Student: The target is a putative transposase from Burkholderiaceae, possibly one domain of it: MLGASQESRYSDEQIVRILREADSAPIAEVAKRHGVSDASIYAWRKRFGEIVSDDVKRLQALEAENNRLKKLVAERDLELEVMKEILGKKW

The starting design is a 74-residue minibinder: MSEEEEEEEEEIEKIFIKRQLKISRELFKSLDELIELAEKLKFLKTKGNREKYRKLKRNQKTTKKMIKELEEAL

Predicted starting complex, target first:
Amino acid sequence: MLGASQESRYSDEQIVRILREADSAPIAEVAKRHGVSDASIYAWRKRFGEIVSDDVKRLQALEAENNRLKKLVAERDLELEVMKEILGKKW
Amino acid sequence: MSEEEEEEEEEIEKIFIKRQLKISRELFKSLDELIELAEKLKFLKTKGNREKYRKLKRNQKTTKKMIKELEEAL
């Protein structure tokens, strides 16, 4: 049951990088370099269109930054709650 | 409590509120950029990416509500 296409060996990000190479070099050359058929590259183009790998890298970086900011917001929210308790205890 | 002590406590509260507001606005802007980029990349429609997108939208809505509440507290 290893009937999965060569496409299943590659992540979406890897496929996008290969497609960007095919935008600036002959498809046959790119296919040979990565050990895939020309047909696989054409199928990937149909599936993925004009995706740009820089956008994928930016998405990953923004996700990491977003996670960091969420943690900081949570920490500052706790500090605000503690401050409210301290001021209330003064009375 | 004297008027001076009340004013000092209000200044301290404002400092903490302004700090939270600043970082909450940074989070909102980060979420907005991430959502915009995720919408641009919709053709990479895996189940995981769709769930991430929904969570981003919810997080942005929650962050916007938090910002509004902080602004009203100033």
């Amino acid at each position: 049951m290893l009937g999965a296409s060569q496409e299943s060996r590659y992540s979406d990000e890897q496929i996008v990088r290969i497609l960007r190479e095919a935008d600036s070099a002959p498809i046959a050359e790119v296919a040979k370099r990565h050990g895939v058929s020309d047909a696989s590259i054409y199928a990937w183009r149909k599936r993925f269109g004009e995706i740009v790998s820089d956008d994928v890298k930016r998405l990953q970086a923004l996700e990491a930054e977003n996670n960091r900011l969420k943690k900081l917001v949570a920490e500052r929210d706790l500090e605000l709650e503690v401050m409210k308790e301290i001021l209330g205890k003064k009375w | 409590m004297s008027e001076e002590e009340e004013e000092e406590e209000e200044e301290i509260e404002k400092i903490f509120i302004k700090r939270q507001l600043k970082i909450s606005r940074e989070l909102f802007k980060s979420l907005d950029e991430l959502i915009e980029l995720a919408e641009k990349l919709k053709f990479l429609k895996t189940k995981g990416n769709r769930e991430k997108y929904r969570k981003l939208k919810r997080n942005q809505k929650t962050t916007k509500k938090m910002i509004k509440e902080l602004e009203e507290a100033l």

Where do they meet?

Tutor: The binder's first helix runs along a helical stretch of the target, roughly D55 to L87, where hydrophobic L59, L62, L69, V73 and M83 lie among charged and polar residues. Every structure and binding outcome here comes from a prediction model, with nothing measured. Each mutant is built on the incumbent, the best design so far.

Student: What does Q20N do?

Tutor: Binder Q20, in the first helix, hydrogen-bonds to the target's V73 backbone and rests against R76 and D77. The mutant comes out far behind in the prediction. It has no reliable placement; perhaps the shorter amide cannot reach its partners in this setting.

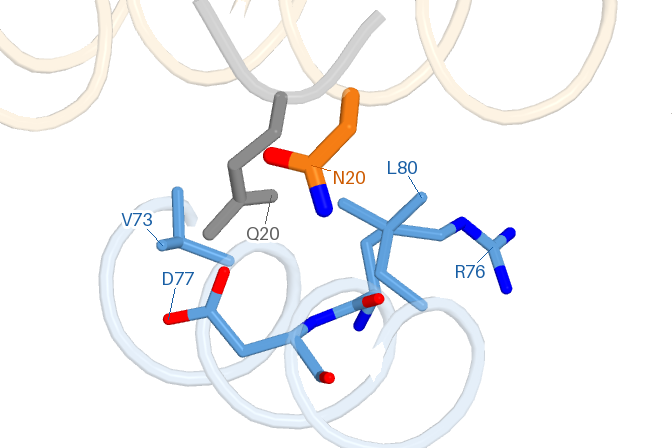
Q20N is shown near target V73, R76 and D77, with the old side chain gray, the new orange and target residues blue. In every panel, a dashed line is a polar contact in that particular model; some don't hold up in repeat predictions, and the text doesn't count them.

Student: And L37I?

Tutor: L37, farther along that helix, touches target D55, R58 and L59. The edit is predicted to be deleterious. Isoleucine trades D55 for L62, and binder F16 loses target E79, so the altered branching may shift the helix.

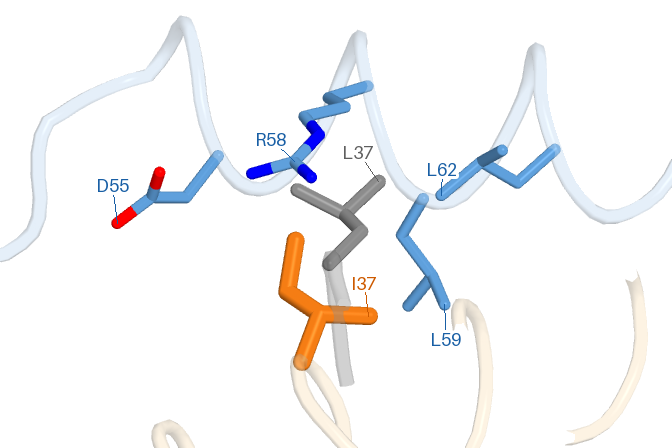
L37I is shown with target D55, R58, L59 and L62.

Student: What about N59E?

Tutor: Binder N59, in the second helix, grazes target K70. This is a predicted gain and becomes the incumbent. Glutamate forms a salt bridge with K70, the likely source of the benefit.

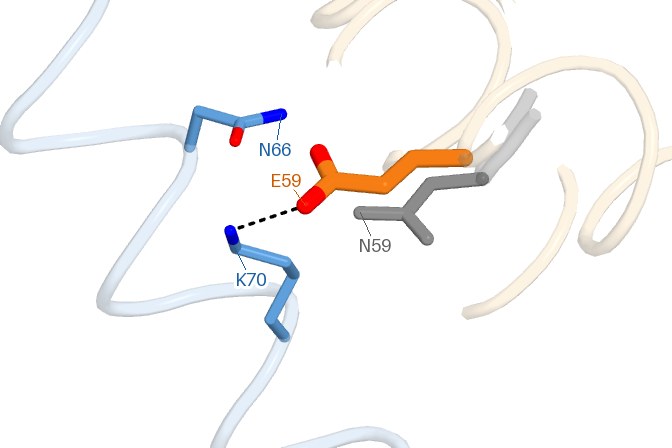
N59E is shown with target N66 and K70.

Student: E10I+L37I+L41K?

Tutor: In the first helix, E10 has no stable partner, L37 touches target R58 and L59, and L41 meets D55. The predicted loss is large. No dependable complex emerges, and although L37I hurt earlier, the blame cannot be divided.

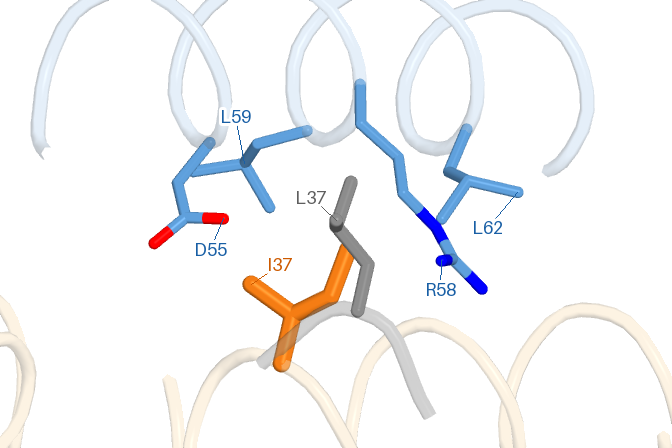
L37I appears beside target D55, R58, L59 and L62.

Student: How does E10D fare?

Tutor: E10 makes no lasting contact, and shortening it is predicted to be neutral. Aspartate forms a salt bridge with target K89, so a new charge pair need not bring a gain.

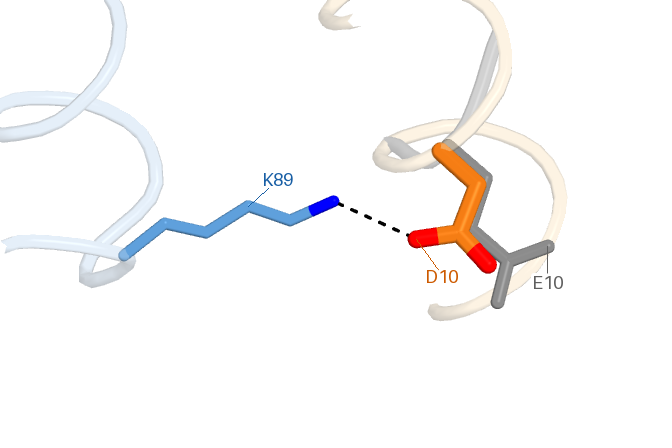
E10D is shown near target K89, with the old binder overlaid on the new pose.

Student: L34A?

Tutor: L34, in the first helix, lies against target L62, E63 and N66. The prediction is essentially unchanged. Alanine keeps only L62, but new contacts may compensate: binder E33 pairs with target R58, while binder L37 and L41 reach D55 and V56.

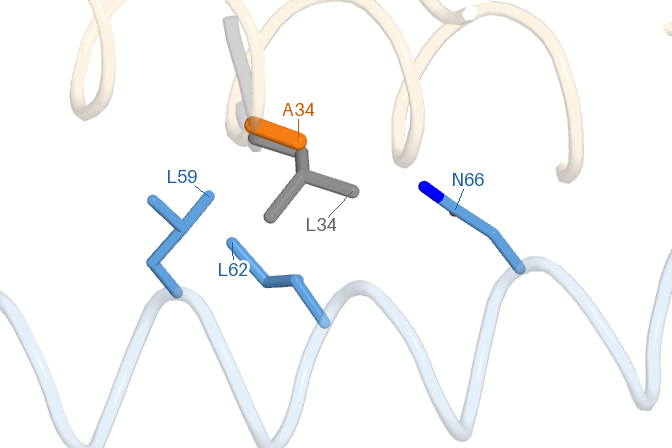
L34A is overlaid on the new pose near target L59, L62 and N66.

Student: What happens with F43G?

Tutor: F43 sits in a binder loop without a consistent partner. The mutant comes out level in the prediction. Glycine brushes target R47 and F48, and binder L37 and K40 pick up D55. The ring seems dispensable.

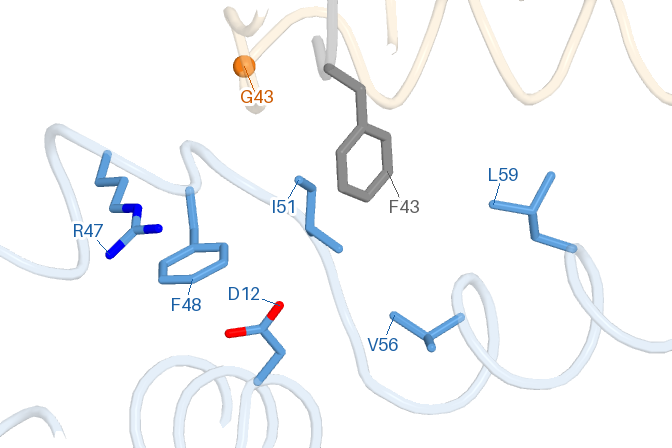
F43G is shown with target R47, F48 and I51.

Student: And E9R+L31I+F43R?

Tutor: In the first helix, E9 touches target L87 and L31 skims N66; loop residue F43 is unengaged. Together the edits are predicted to be neutral. R9 keeps L87 and adds target W91, while the other two gain nothing.

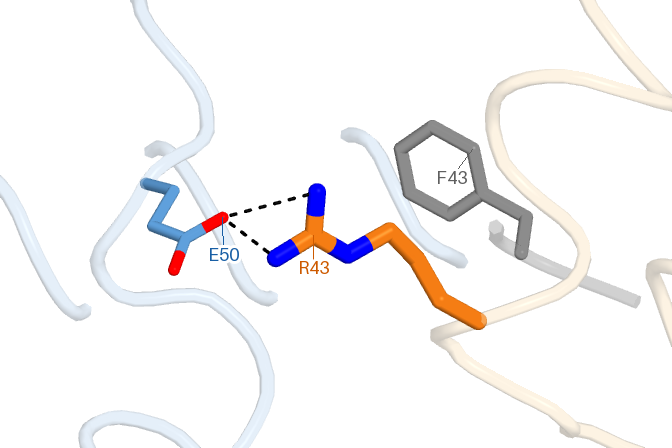
F43R is overlaid on the new pose near target E50.

Student: E9G+L34N+F43H?

Tutor: E9 meets target L87, L34 covers L62, E63 and N66, and F43 is free. This is computed to be unfavorable. G9 scarcely reaches L87, N34 keeps only L62, and H43 grazes target E50. Glycine may loosen the helix and asparagine may suit L62 poorly, but neither is isolated.

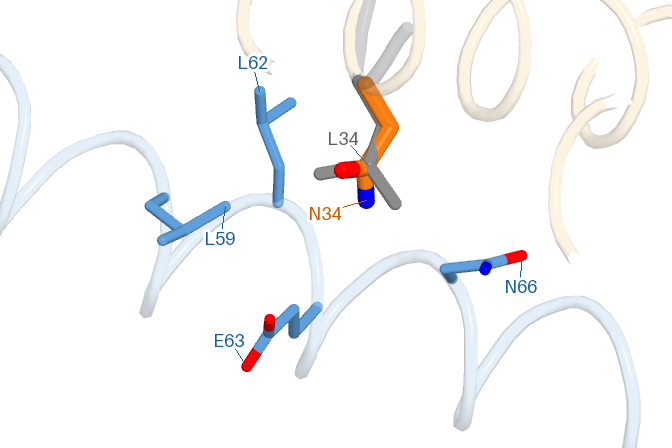
L34N is shown with target L59, L62, E63 and N66.

Student: What of F16K+L27F+F43R?

Tutor: In the first helix, F16 touches target M83, and L27 touches L69, K70 and V73; F43 has no regular partner. The mutant falls behind in the prediction. K16 retains M83, F27 adds target N66, and R43 meets F48, so lost contacts don't explain it. Charge beside M83 or crowding at binder position 27 might.

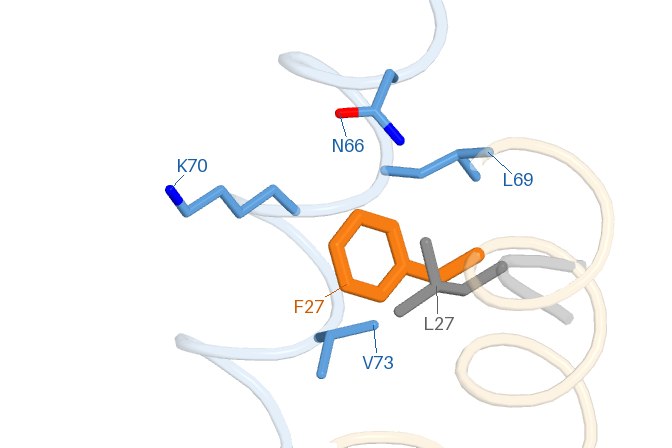
L27F is shown with target N66, L69, K70 and V73.

Student: L41A?

Tutor: L41, near the first helix's end, leans on target D55. The edit brings a predicted loss. Alanine touches target I51 instead, and probably offers too little hydrophobic surface.

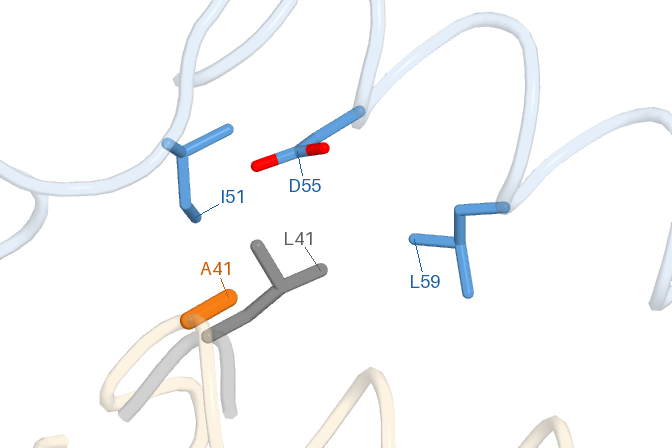
L41A is shown with target I51, D55 and L59.

Student: And F43E?

Tutor: F43 lacks a steady contact, and the computed outcome stays about the same. Glutamate finds no partner either, consistent with a tolerant loop position.

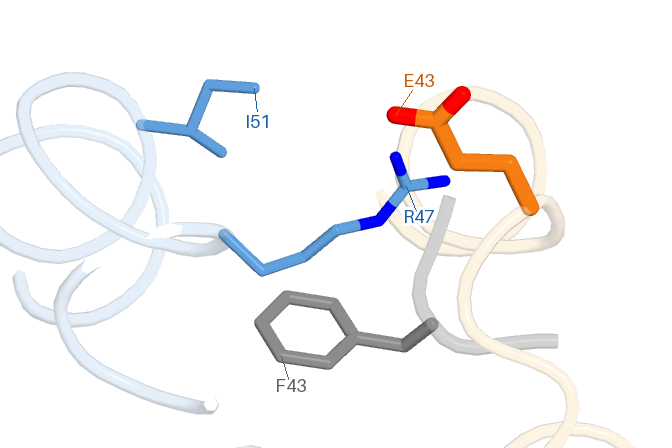
F43E is overlaid on the new pose near target R47 and I51.

Student: How about I17M+L41R+E59H?

Tutor: I17, in the first helix, brushes target L80, L41 touches D55, and E59 pairs with K70. The combination is predicted to be strongly deleterious. Its placement is uncertain. Losing the salt bridge and putting charge at binder position 41 are both plausible causes.

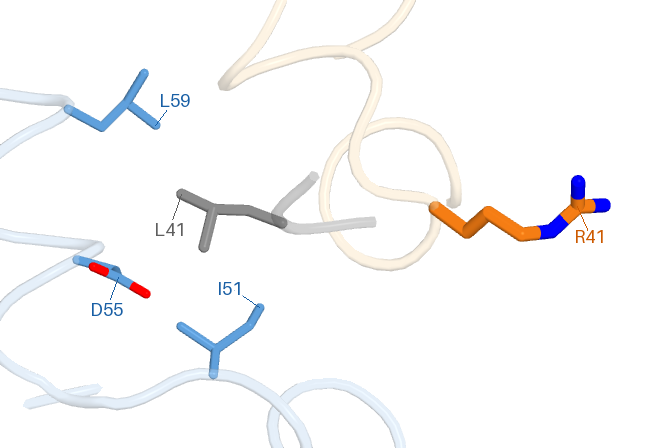
L41R is laid onto the earlier design's pose near target I51, D55 and L59.

Student: E6N?

Tutor: E6, near the binder's N-terminus, has no settled contact. The edit is predicted to be neutral. Asparagine is equally unengaged, and new contacts from binder L37 to target D55 and binder A73 to target W91 bring no evident benefit.

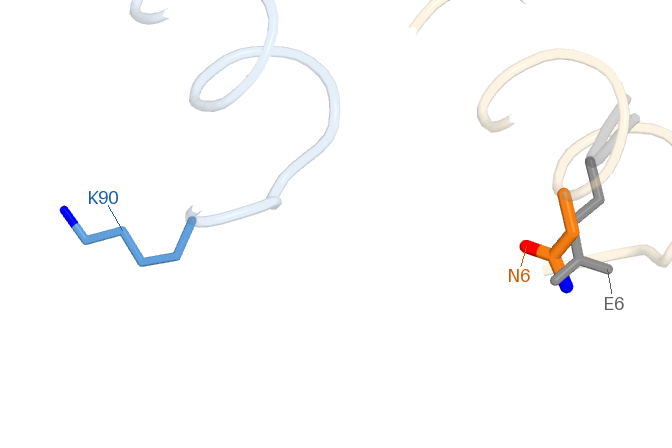
E6N is shown with target K90.

Student: What does E13M+Q20N+I23T do?

Tutor: All lie in the first helix. E13 touches target M83; Q20 bonds to the V73 backbone and meets R76 and D77; I23 covers L69, L72 and V73. The mutant comes out ahead in the prediction and becomes the incumbent. M13 spreads across target M83, K84, L87 and W91, N20 touches R76 and hydrogen-bonds to D77, and T23 keeps L72 and V73. Binder I17 and R19 settle against target L80 and R76, while binder M66 leaves V73.

Q20N alone was a large predicted loss, so context matters. Methionine may supply a hydrophobic anchor, or smaller threonine may let asparagine approach, and E59 is now present too. No single edit earns the credit.

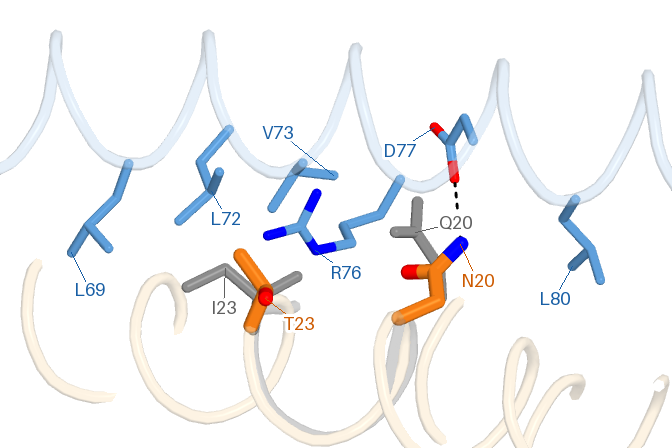
I23T and Q20N are shown with target L69, L72, V73, R76 and D77.

Student: R19K+L27I+E59K?

Tutor: R19, in the first helix, pairs with target E79 and lies against the like-charged R76. L27 covers target L69, K70 and V73, and E59 pairs with K70. This is computed to be highly unfavorable. No trustworthy arrangement results. Repulsion between the new K59 and target K70 is a reasonable guess, though the other edits may contribute.

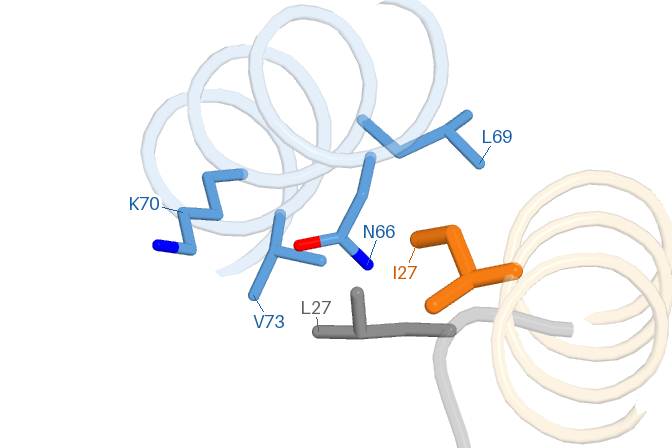
L27I is shown with target N66, L69, K70 and V73.

Student: And S30I?

Tutor: S30, in the first helix, hydrogen-bonds to target N66. The mutant ties with the incumbent in the prediction. Isoleucine lies against target E65, N66 and L69, perhaps just repaying the lost bond.

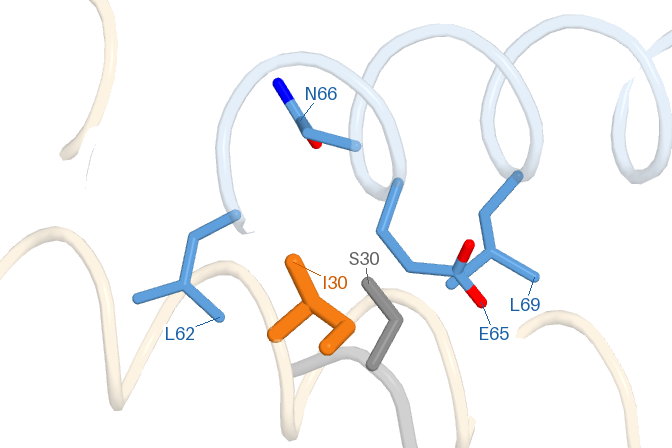
S30I is shown with target L62, E65, N66 and L69.

Student: S24R+S30I+L44N?

Tutor: S24, in the first helix, grazes target V73, S30 still bonds to N66, and loop residue L44 has no stable partner. The set is predicted to be beneficial and becomes the incumbent. R24 rests on V73 and forms a salt bridge with target D77, I30 again covers E65, N66 and L69, and N44 stays free. Binder F16 and N20 replace I17 against target L80, and N20 bonds to the R76 backbone, while binder L27 and L34 lose V73 and E63. Since S30I alone was neutral, R24 is a likely contributor, but no mutant isolates it.

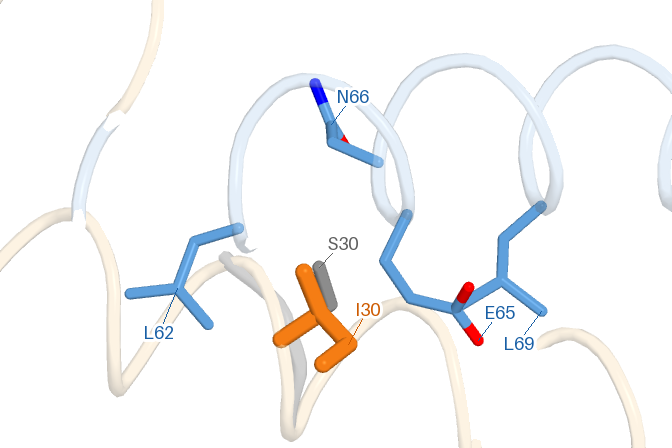
S30I is overlaid on the new pose near target L62, E65, N66 and L69.

Student: Which design is best overall?

Tutor: The one carrying E13M+Q20N+I23T+S24R+S30I+L44N+N59E, which has a confidently modelled interface and comes out far ahead of the start in the prediction: MSEEEEEEEEEIMKIFIKRNLKTRRELFKILDELIELAEKLKFNKTKGNREKYRKLKREQKTTKKMIKELEEAL

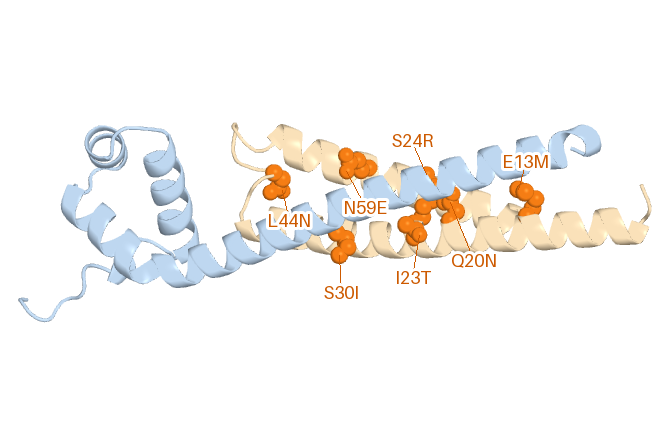
The final complex shows the target in pale blue, the binder in pale orange and the changed side chains as orange spheres.

Student: What does this target want from a binder?

Tutor: The predictions favor a long hydrophobic stripe: binder M13 and F16 around target M83, L27 and I30 on target L69, and leucines at 37 and 41 near target D55. They also favor complementary polar groups alongside it: binder E59 facing K70, R19 facing E79, and N20 and R24 facing D77, with small T23 against L72 and V73. Among the gains, only E59 is isolated.

Binder positions 6, 10 and 43 look tolerant, and 34 accepts alanine. The predictions disfavor isoleucine at 37, alanine at 41 and shortening Q20 on its own. Less certainly, because the evidence comes from combined edits, they disfavor positive charge at 16, 41 or 59 and replacing L27.